Nanobody variants against bacterial methylglyoxal synthase

Target sequence: MNIALIAHDAKKKLMQNFCIAYRGILSKNDLYATGTTGRLIEEVTNLSVHKYLAGHLGGAQQLGAAIEHNEIDLVIFLRDPLTVKSHEPDVNNVMTLCDMHNIPVATNLASAELLIKSLDRGDLEWREMYK

Starting nanobody sequence: QVQLVESGGGLVQAGGSLRLSCAASGRTSDLAGMGWFRQAPGKEREFVAAISVRFGITYYADSVKGRFTISRDNAKNTVYLQMNSLKPEDTAVYYCAALALYRSSSGDRIRLYYWGQGTQVTVSS

Co-folded model of the target and the binder:
């Protein structure tokens, strides 16, 4: 399964902690992130992450294109609800692209935990009929 | 372990409608999805539509989106393809497909496709 890992700047440490906690599930899947987020994940884990450009340098658009072409199966987007920065990825745009293909999106840790466990049970495997 | 039987094919004029049915029998508890593929003479088999078993999520090829509707009757393990506004280029043998997913004893995920015999759809101009 192809998993996109996205975090606003204020949530990048939280993303690292999530990937440490769920390394066992994440290592069985293909991981995708913007360059900064991907590097930070690799710094604290032995996970291999496919890295796009940094988010503000076009990485968000590259990831958006992957979602739009139905290449991503699950999105974990740890957003900062209290900050709207112009250079950070827009959660509403990501959610719109995910809705086009019924791709599940988690915007917080509780949702991310539920979704990653659901993925590990095989709840998204029906998507293999398209691929 | 899974048998698929298609029905509802035939000859229809352009602009007409047909409804295909596919009944699944056997060990259907491991099915993750069901769908339809088609093959025109001299062409490769192409995807038409799919529906997920658990949530009924649908997906369509661009060439049929808006004209075809896939649905499923969970109680009967039957999937339907409602084909409206048919065009001569829709002429093909339509195959029902089912995807079963399970884990092997080693923990590997195994994908098994089951195919029906096919039903001919012919759209005359």
């Amino acid at each position: 399964m192809n998993i996109a890992l996205i975090a606003h700047d204020a949530k990048k440490k939280l993303m690292q902690n999530f990937c440490i906690a769920y390394r066992g599930i994440l290592s069985k899947n293909d991981l995708y992130a913007t360059g900064t987020t991907g590097r930070l994940i690799e710094e604290v884990t032995n996970l291999s992450v496919h890295k796009y450009l940094a988010g503000h340098l076009g990485g968000a658009q590259q990831l958006g294109a992957a979602i739009e072409h139905n290449e991503i199966d699950l999105v974990i987007f740890l957003r900062d609800p209290l900050t709207v920065k112009s250079h950070e990825p827009d959660v509403n745009n990501v959610m719109t692209l995910c809705d086009m293909h019924n791709i599940p999106v988690a915007t917080n840790l509780a949702s991310a935990e539920l979704l990653i466990k659901s993925l590990d049970r095989g709840d998204l495997e029906w998507r293999e009929m398209y691929k | 372990q899974v048998q698929l039987v298609e029905s509802g094919g035939g000859l229809v004029q352009a602009g007409g409608s047909l409804r295909l049915s596919c009944a699944a029998s056997g060990r259907t508890s491991d099915l993750a999805g069901m769908g339809w593929f088609r093959q025109a003479p001299g062409k490769e088999r192409e995807f038409v539509a799919a529906i997920s078993v658990r949530f009924g999520i649908t997906y369509y090829a661009d060439s049929v989106k808006g004209r075809f509707t896939i649905s499923r009757d969970n109680a009967k393990n039957t999937v339907y393809l409602q084909m409206n506004s048919l065009k001569p280029e829709d002429t093909a043998v339509y195959y029902c497909a089912a995807l079963a997913l399970y884990r092997s004893s080693s923990g590997d995920r195994i994908r098994l496709y089951y195919w029906g015999q096919g039903t001919q759809v012919t759209v005359s101009s």

The site on methylglyoxal synthase was the largely helical stretch from Leu119 to Tyr130, together with the loop residues Asn70 and Asn102. It mixed charged side chains, mostly acidic, with hydrophobic ones. All structures and binding outcomes here were predicted by computation, not measured. Residues are numbered sequentially along each chain, without an antibody numbering scheme.

Each variant was made from the parent, meaning the best design at that point. The first parent was the starting nanobody, which could not be placed reliably on the target.

Ser52Phe + Ala97Trp + Leu101Arg + Arg111Asn, spanning the binder's CDR2 and CDR3 loops, reduced predicted binding. Neither parent nor variant had a dependable pose, so contacts could not explain the loss.

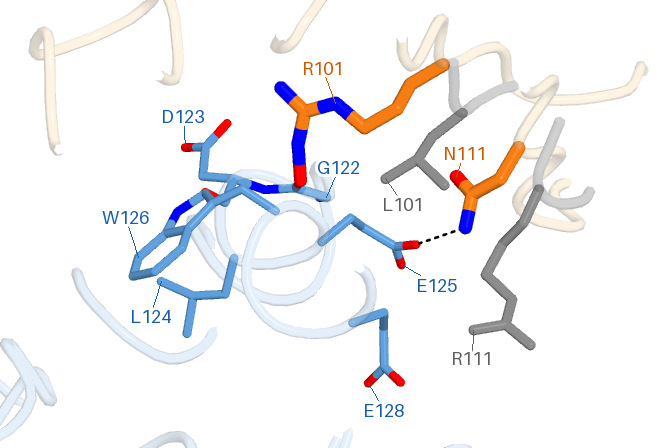
Leu101Arg and Arg111Asn near target Gly122 to Trp126 and Glu128, with old side chains gray, new ones orange and target residues blue. Throughout, dashed lines are the polar contacts of just the one model drawn; the description keeps to bonds found in a majority of the models.

Leu101Ile, in CDR3, left predicted binding essentially unchanged. The variant could be placed, with Ile101 against target Glu125, but this exchange of similar hydrophobic side chains brought no clear advantage and was not kept.

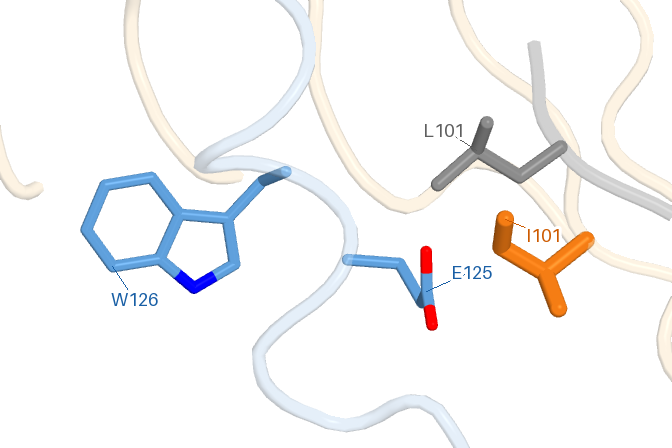
Leu101Ile beside target Glu125 and Trp126.

Tyr59His, in CDR2, was computed to be favorable. Where the parent's placement had been uncertain, the variant took a defined pose with His59 against target Tyr130. The smaller ring may have fitted more easily beside that tyrosine. This variant became the parent.

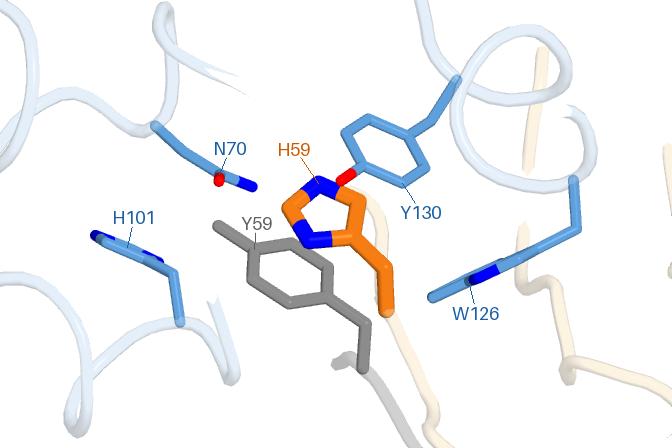
Tyr59His with target Asn70, His101, Trp126 and Tyr130.

With Ser52Asp, in CDR2, predicted affinity decreased sharply. Ser52 had rested on target Trp126, and the variant had no reliable pose. A carboxylate is costly to strip of water, which probably made it a poor neighbor for the indole ring.

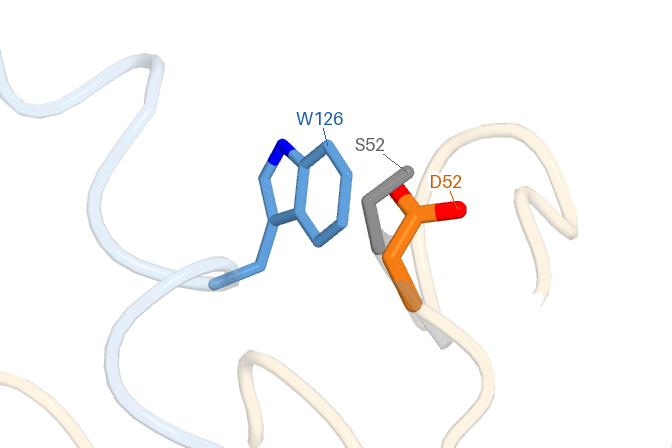
Ser52Asp beside target Trp126.

Ala32Asp + Ala97Glu + Arg109Lys + Tyr113Phe, in CDR1 and CDR3, was inferior by the score. Lys109 kept the salt bridge to target Glu125 but lost arginine's hydrogen bond to the target Asp120 backbone. Phe113 only grazed target Glu128 and Met129, whereas tyrosine had packed against the methionine. Asp32 traded packing on target Trp126 for a hydrogen bond to its backbone, and Glu97 pressed against Met129.

Elsewhere, binder Arg54 gained a salt bridge to target Asp123, and binder Arg103 a hydrogen bond to the target Arg121 backbone. The cost of placing acids beside hydrophobic residues may have outweighed these gains, though no mutation was isolated.

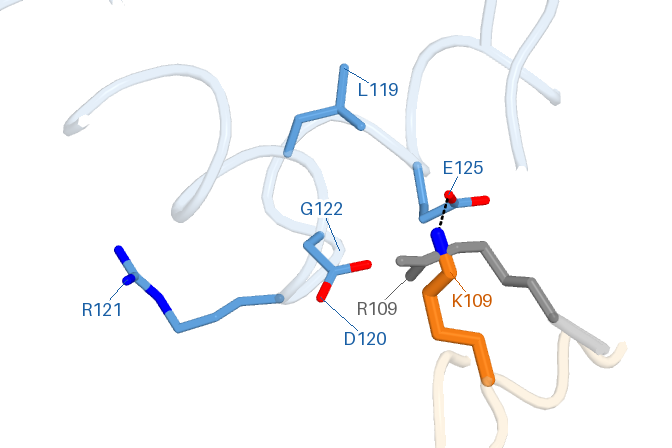
Arg109Lys with target Leu119 to Gly122 and Glu125.

Ala50Gly + Leu99Val + Arg111Ile + Tyr113Phe, in CDR2 and CDR3, made the modelled interface deteriorate severely. In the parent, Ala50, Leu99 and Tyr113 had gathered around target Met129, while Arg111 formed a salt bridge with target Glu125 and lay against Glu128. The variant could not be placed with confidence, plausibly because it both thinned the packing and removed the charge pair.

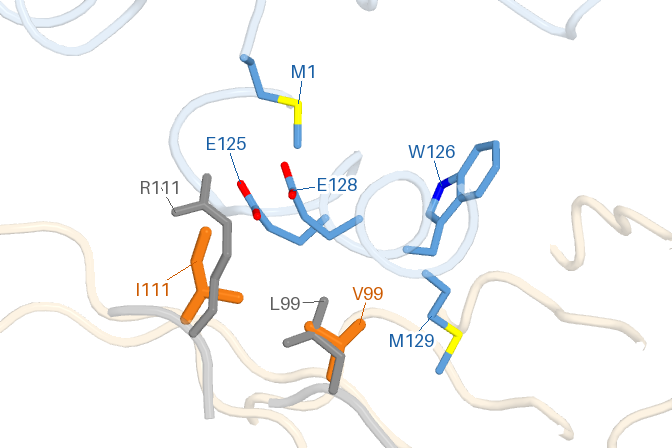
Leu99Val and Arg111Ile near target Glu125, Trp126, Glu128 and Met129.

Ala32Phe + Ser52Leu, in CDR1 and CDR2, was computed to be strongly unfavorable. Both small residues had touched target Trp126, and with both enlarged the pose became uncertain. Crowding around the tryptophan was a likely cause.

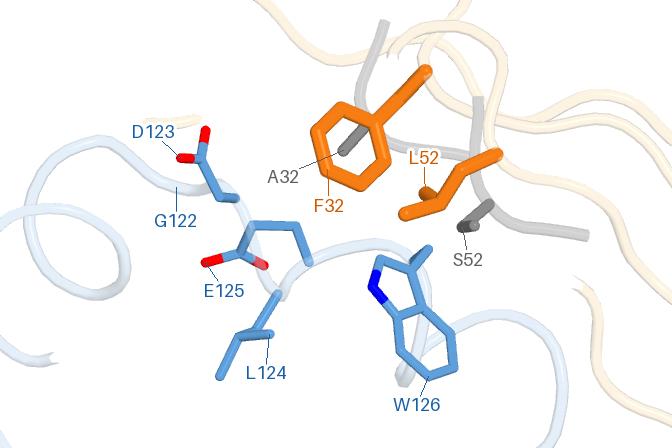
Ala32Phe and Ser52Leu with target Gly122 to Trp126.

Ala32Trp + Gly33Val + His59Trp + Leu99Val, spread over all three loops, greatly reduced predicted binding. The parent had set Ala32 against target Trp126, His59 against Tyr130 and Leu99 against Met129, with binder Gly33 brushing Trp126 and Met129. No dependable pose remained. The added bulk may not have fitted, but the individual effects could not be separated.

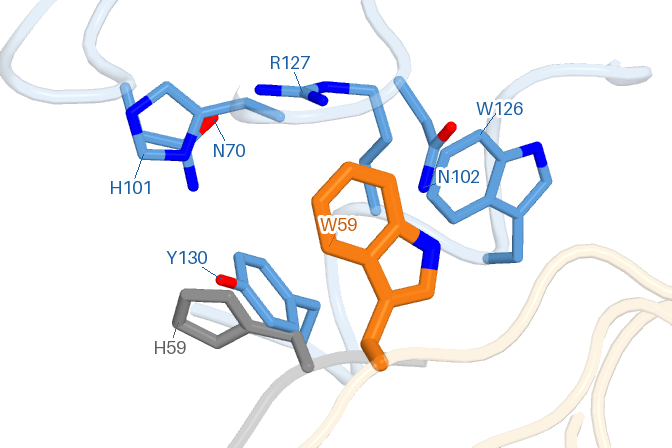
His59Trp among target Asn70, Asn102, Trp126 and Tyr130.

Arg109Met, in CDR3, increased predicted affinity. Arginine had made a salt bridge with target Glu125 and a hydrogen bond to the Asp120 backbone. Methionine gave up both, stayed against Glu125 and added packing on target Gly122. Glycine leaves the backbone accessible, and a flexible nonpolar chain may have suited that surface better than a charged one. Met109 was carried forward.

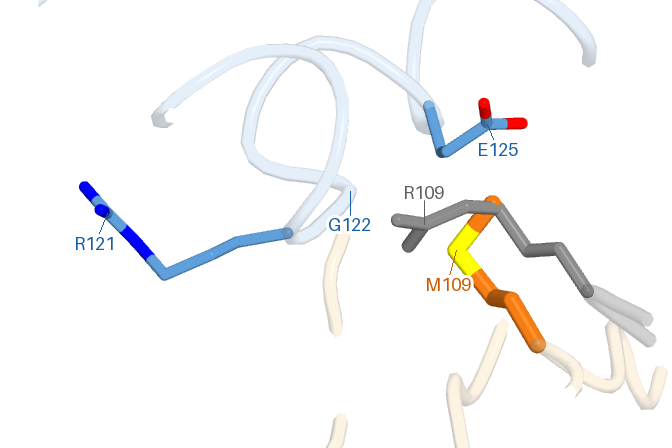
Arg109Met near target Arg121, Gly122 and Glu125, with the old binder laid onto the new pose.

After Arg103Tyr + Tyr113Phe, both in CDR3, predicted binding was about the same. The hydrogen bond from position 103 moved from the backbone of target Asp120 to that of Arg121, and Phe113 lay on target Met129 as tyrosine had. The contacts appeared roughly equivalent, and the parent was retained.

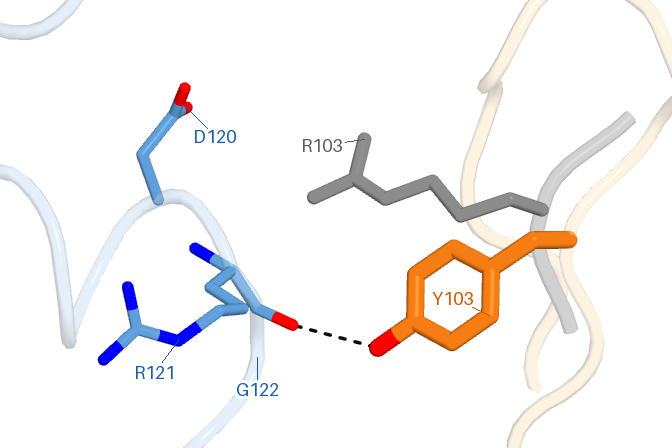
Arg103Tyr beside target Asp120, Arg121 and Gly122.

Ala32Ser + Leu99Ile, in CDR1 and CDR3, was computed to be unfavorable. Position 32 only skimmed target Trp126 before and after. Ile99 reached Trp126 as well as target Met129, but binder Tyr113 lost its packing on Met129. Isoleucine branches nearer the backbone than leucine and may have disturbed the fit, although the serine could also have contributed.

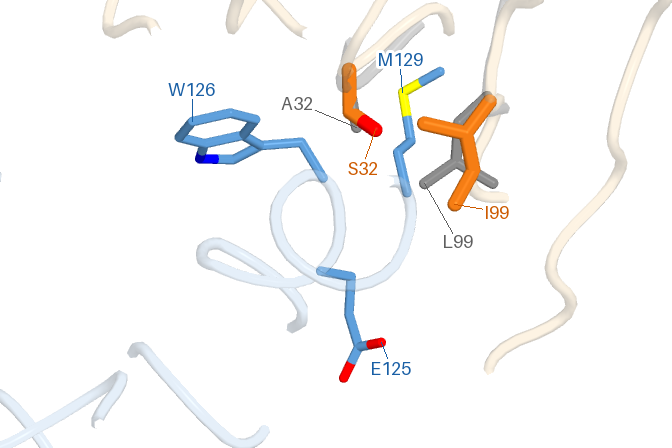
Leu99Ile and Ala32Ser with target Glu125, Trp126 and Met129.

With Ala32Val + Ala97Gly + Leu101Val + Arg103His, in CDR1 and CDR3, the modelled interface improved. Val32 packed against target Glu125 and Trp126, where alanine had scarcely reached the tryptophan. His103 preserved the hydrogen bond to the target Asp120 backbone and also leaned on Arg121. Val101 kept contact with target Glu125 but left Gly122, position 97 stayed at the fringe of target Met129, and binder Tyr113 lost its packing there. The gains at 32 and 103 may have outweighed the losses, but credit belonged to the set, and all four mutations entered the parent.

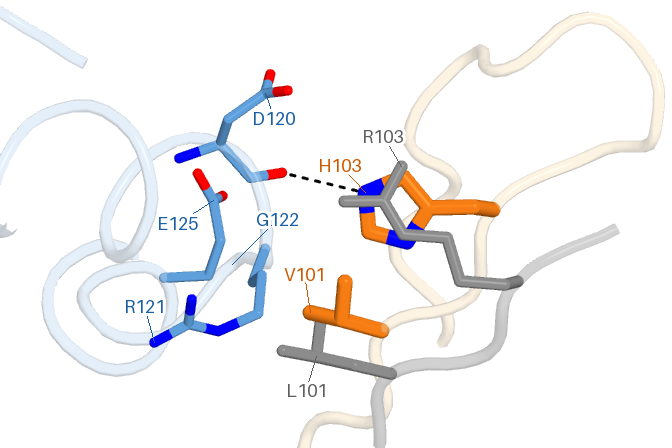
Arg103His and Leu101Val near target Asp120, Arg121, Gly122 and Glu125.

Leu99Val, in CDR3, decreased predicted affinity. Valine still met target Met129, but binder Met109 lost its packing on target Gly122. As with isoleucine, branching close to the backbone may have shifted other parts of the loop.

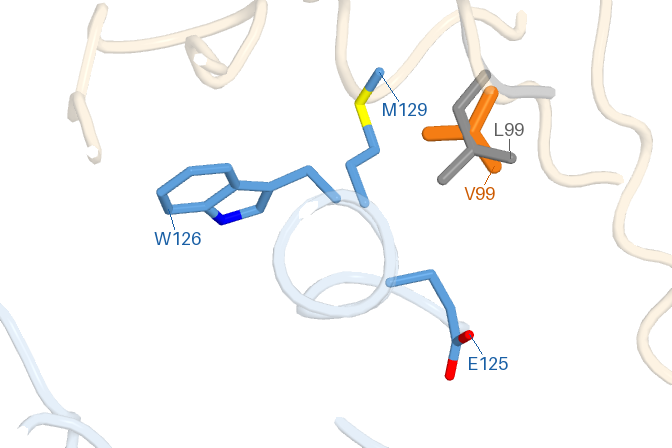
Leu99Val with target Glu125, Trp126 and Met129.

Met34Ala + Ala98Thr, in CDR1 and CDR3, was inferior to the parent by the score. Both positions had only marginal contact with target Met129 before and after, so the interface offered no explanation. The nanobody's own internal packing may have suffered.

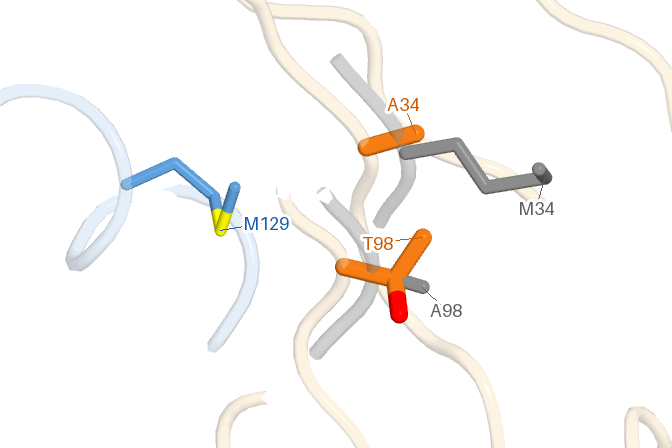
Met34Ala and Ala98Thr beside target Met129.

Ser52Ile, in CDR2, reduced predicted binding by a wide margin. Isoleucine lay on target Trp126 as serine had, but binder Val32 lost its packing on target Glu125. Since both a charged and a hydrophobic replacement had fared badly alone, limited room seemed the common problem.

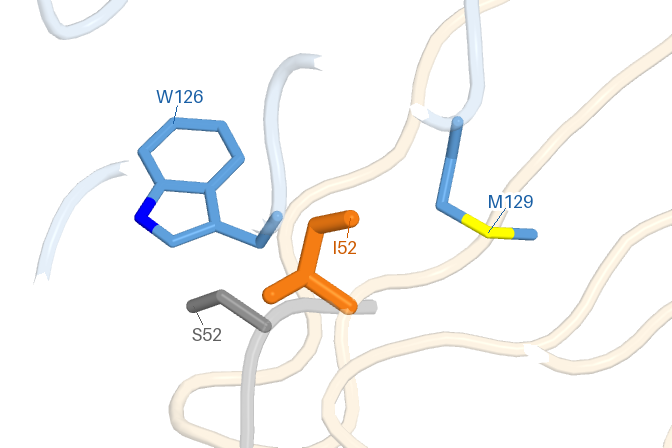
Ser52Ile with target Trp126 and Met129.

Phe55Trp + Gly97Ala, in CDR2 and CDR3, improved predicted binding. Phenylalanine had rested on target Asp123, and the larger indole extended to Leu124 as well. Position 97, now back to its original alanine, remained marginal to target Met129, while binder Arg111 gained packing on target Glu128. Broader aromatic coverage was a plausible cause, though alanine may also have steadied the loop. Both mutations were kept.

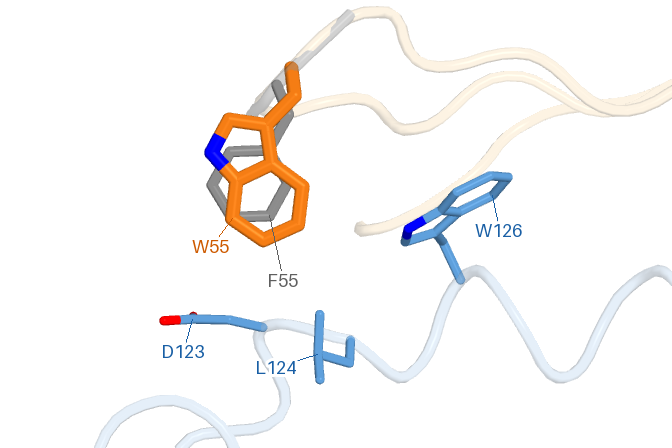
Phe55Trp beside target Asp123, Leu124 and Trp126.

That variant was the best overall, far superior to the start by the score and with a confidently modelled interface. Its net changes were Ala32Val + Phe55Trp + Tyr59His + Leu101Val + Arg103His + Arg109Met.

Final nanobody sequence: QVQLVESGGGLVQAGGSLRLSCAASGRTSDLVGMGWFRQAPGKEREFVAAISVRWGITHYADSVKGRFTISRDNAKNTVYLQMNSLKPEDTAVYYCAALAVYHSSSGDMIRLYYWGQGTQVTVSS

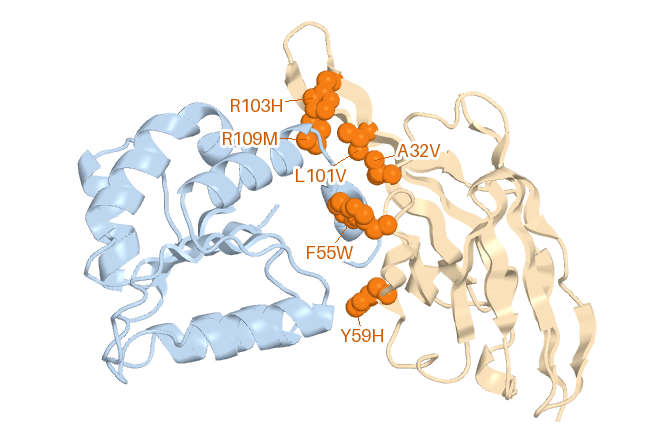
The whole final complex, with the target pale blue, the binder pale orange and side chains that differ from the start as orange spheres.

The predictions favored a binder that fitted closely around target Trp126, Met129 and Tyr130. In the final model, binder Val32, Ser52 and Ile57 flanked the tryptophan. Binder Ala50, Leu99 and Tyr113 surrounded the methionine together with framework Phe37 and Phe47, while His59 and Phe47 met the tyrosine. Single mutations supported a small serine at 52, histidine over tyrosine at 59 and leucine over valine at 99.

Along target Asp120 to Glu128, the predictions favored nonpolar packing with selected polar partners. Binder Met109, preferred to arginine in a direct comparison, covered Gly122 and Glu125. A broad aromatic at 55, compact hydrophobic residues at 32 and 101, and a histidine at 103 that bonded to the target backbone were supported only in combinations. Binder Arg111 paired with target Glu125, and binder Arg54 with target Asp123, although it also sat near the like charge of target Arg121.

The computed outcomes argued most clearly against enlarging binder position 52 or placing a beta-branched residue at 99. With less certainty, because other mutations came along, they also argued against large aromatics at 32, acids beside target Trp126 and Met129, and giving up the binder's Arg111.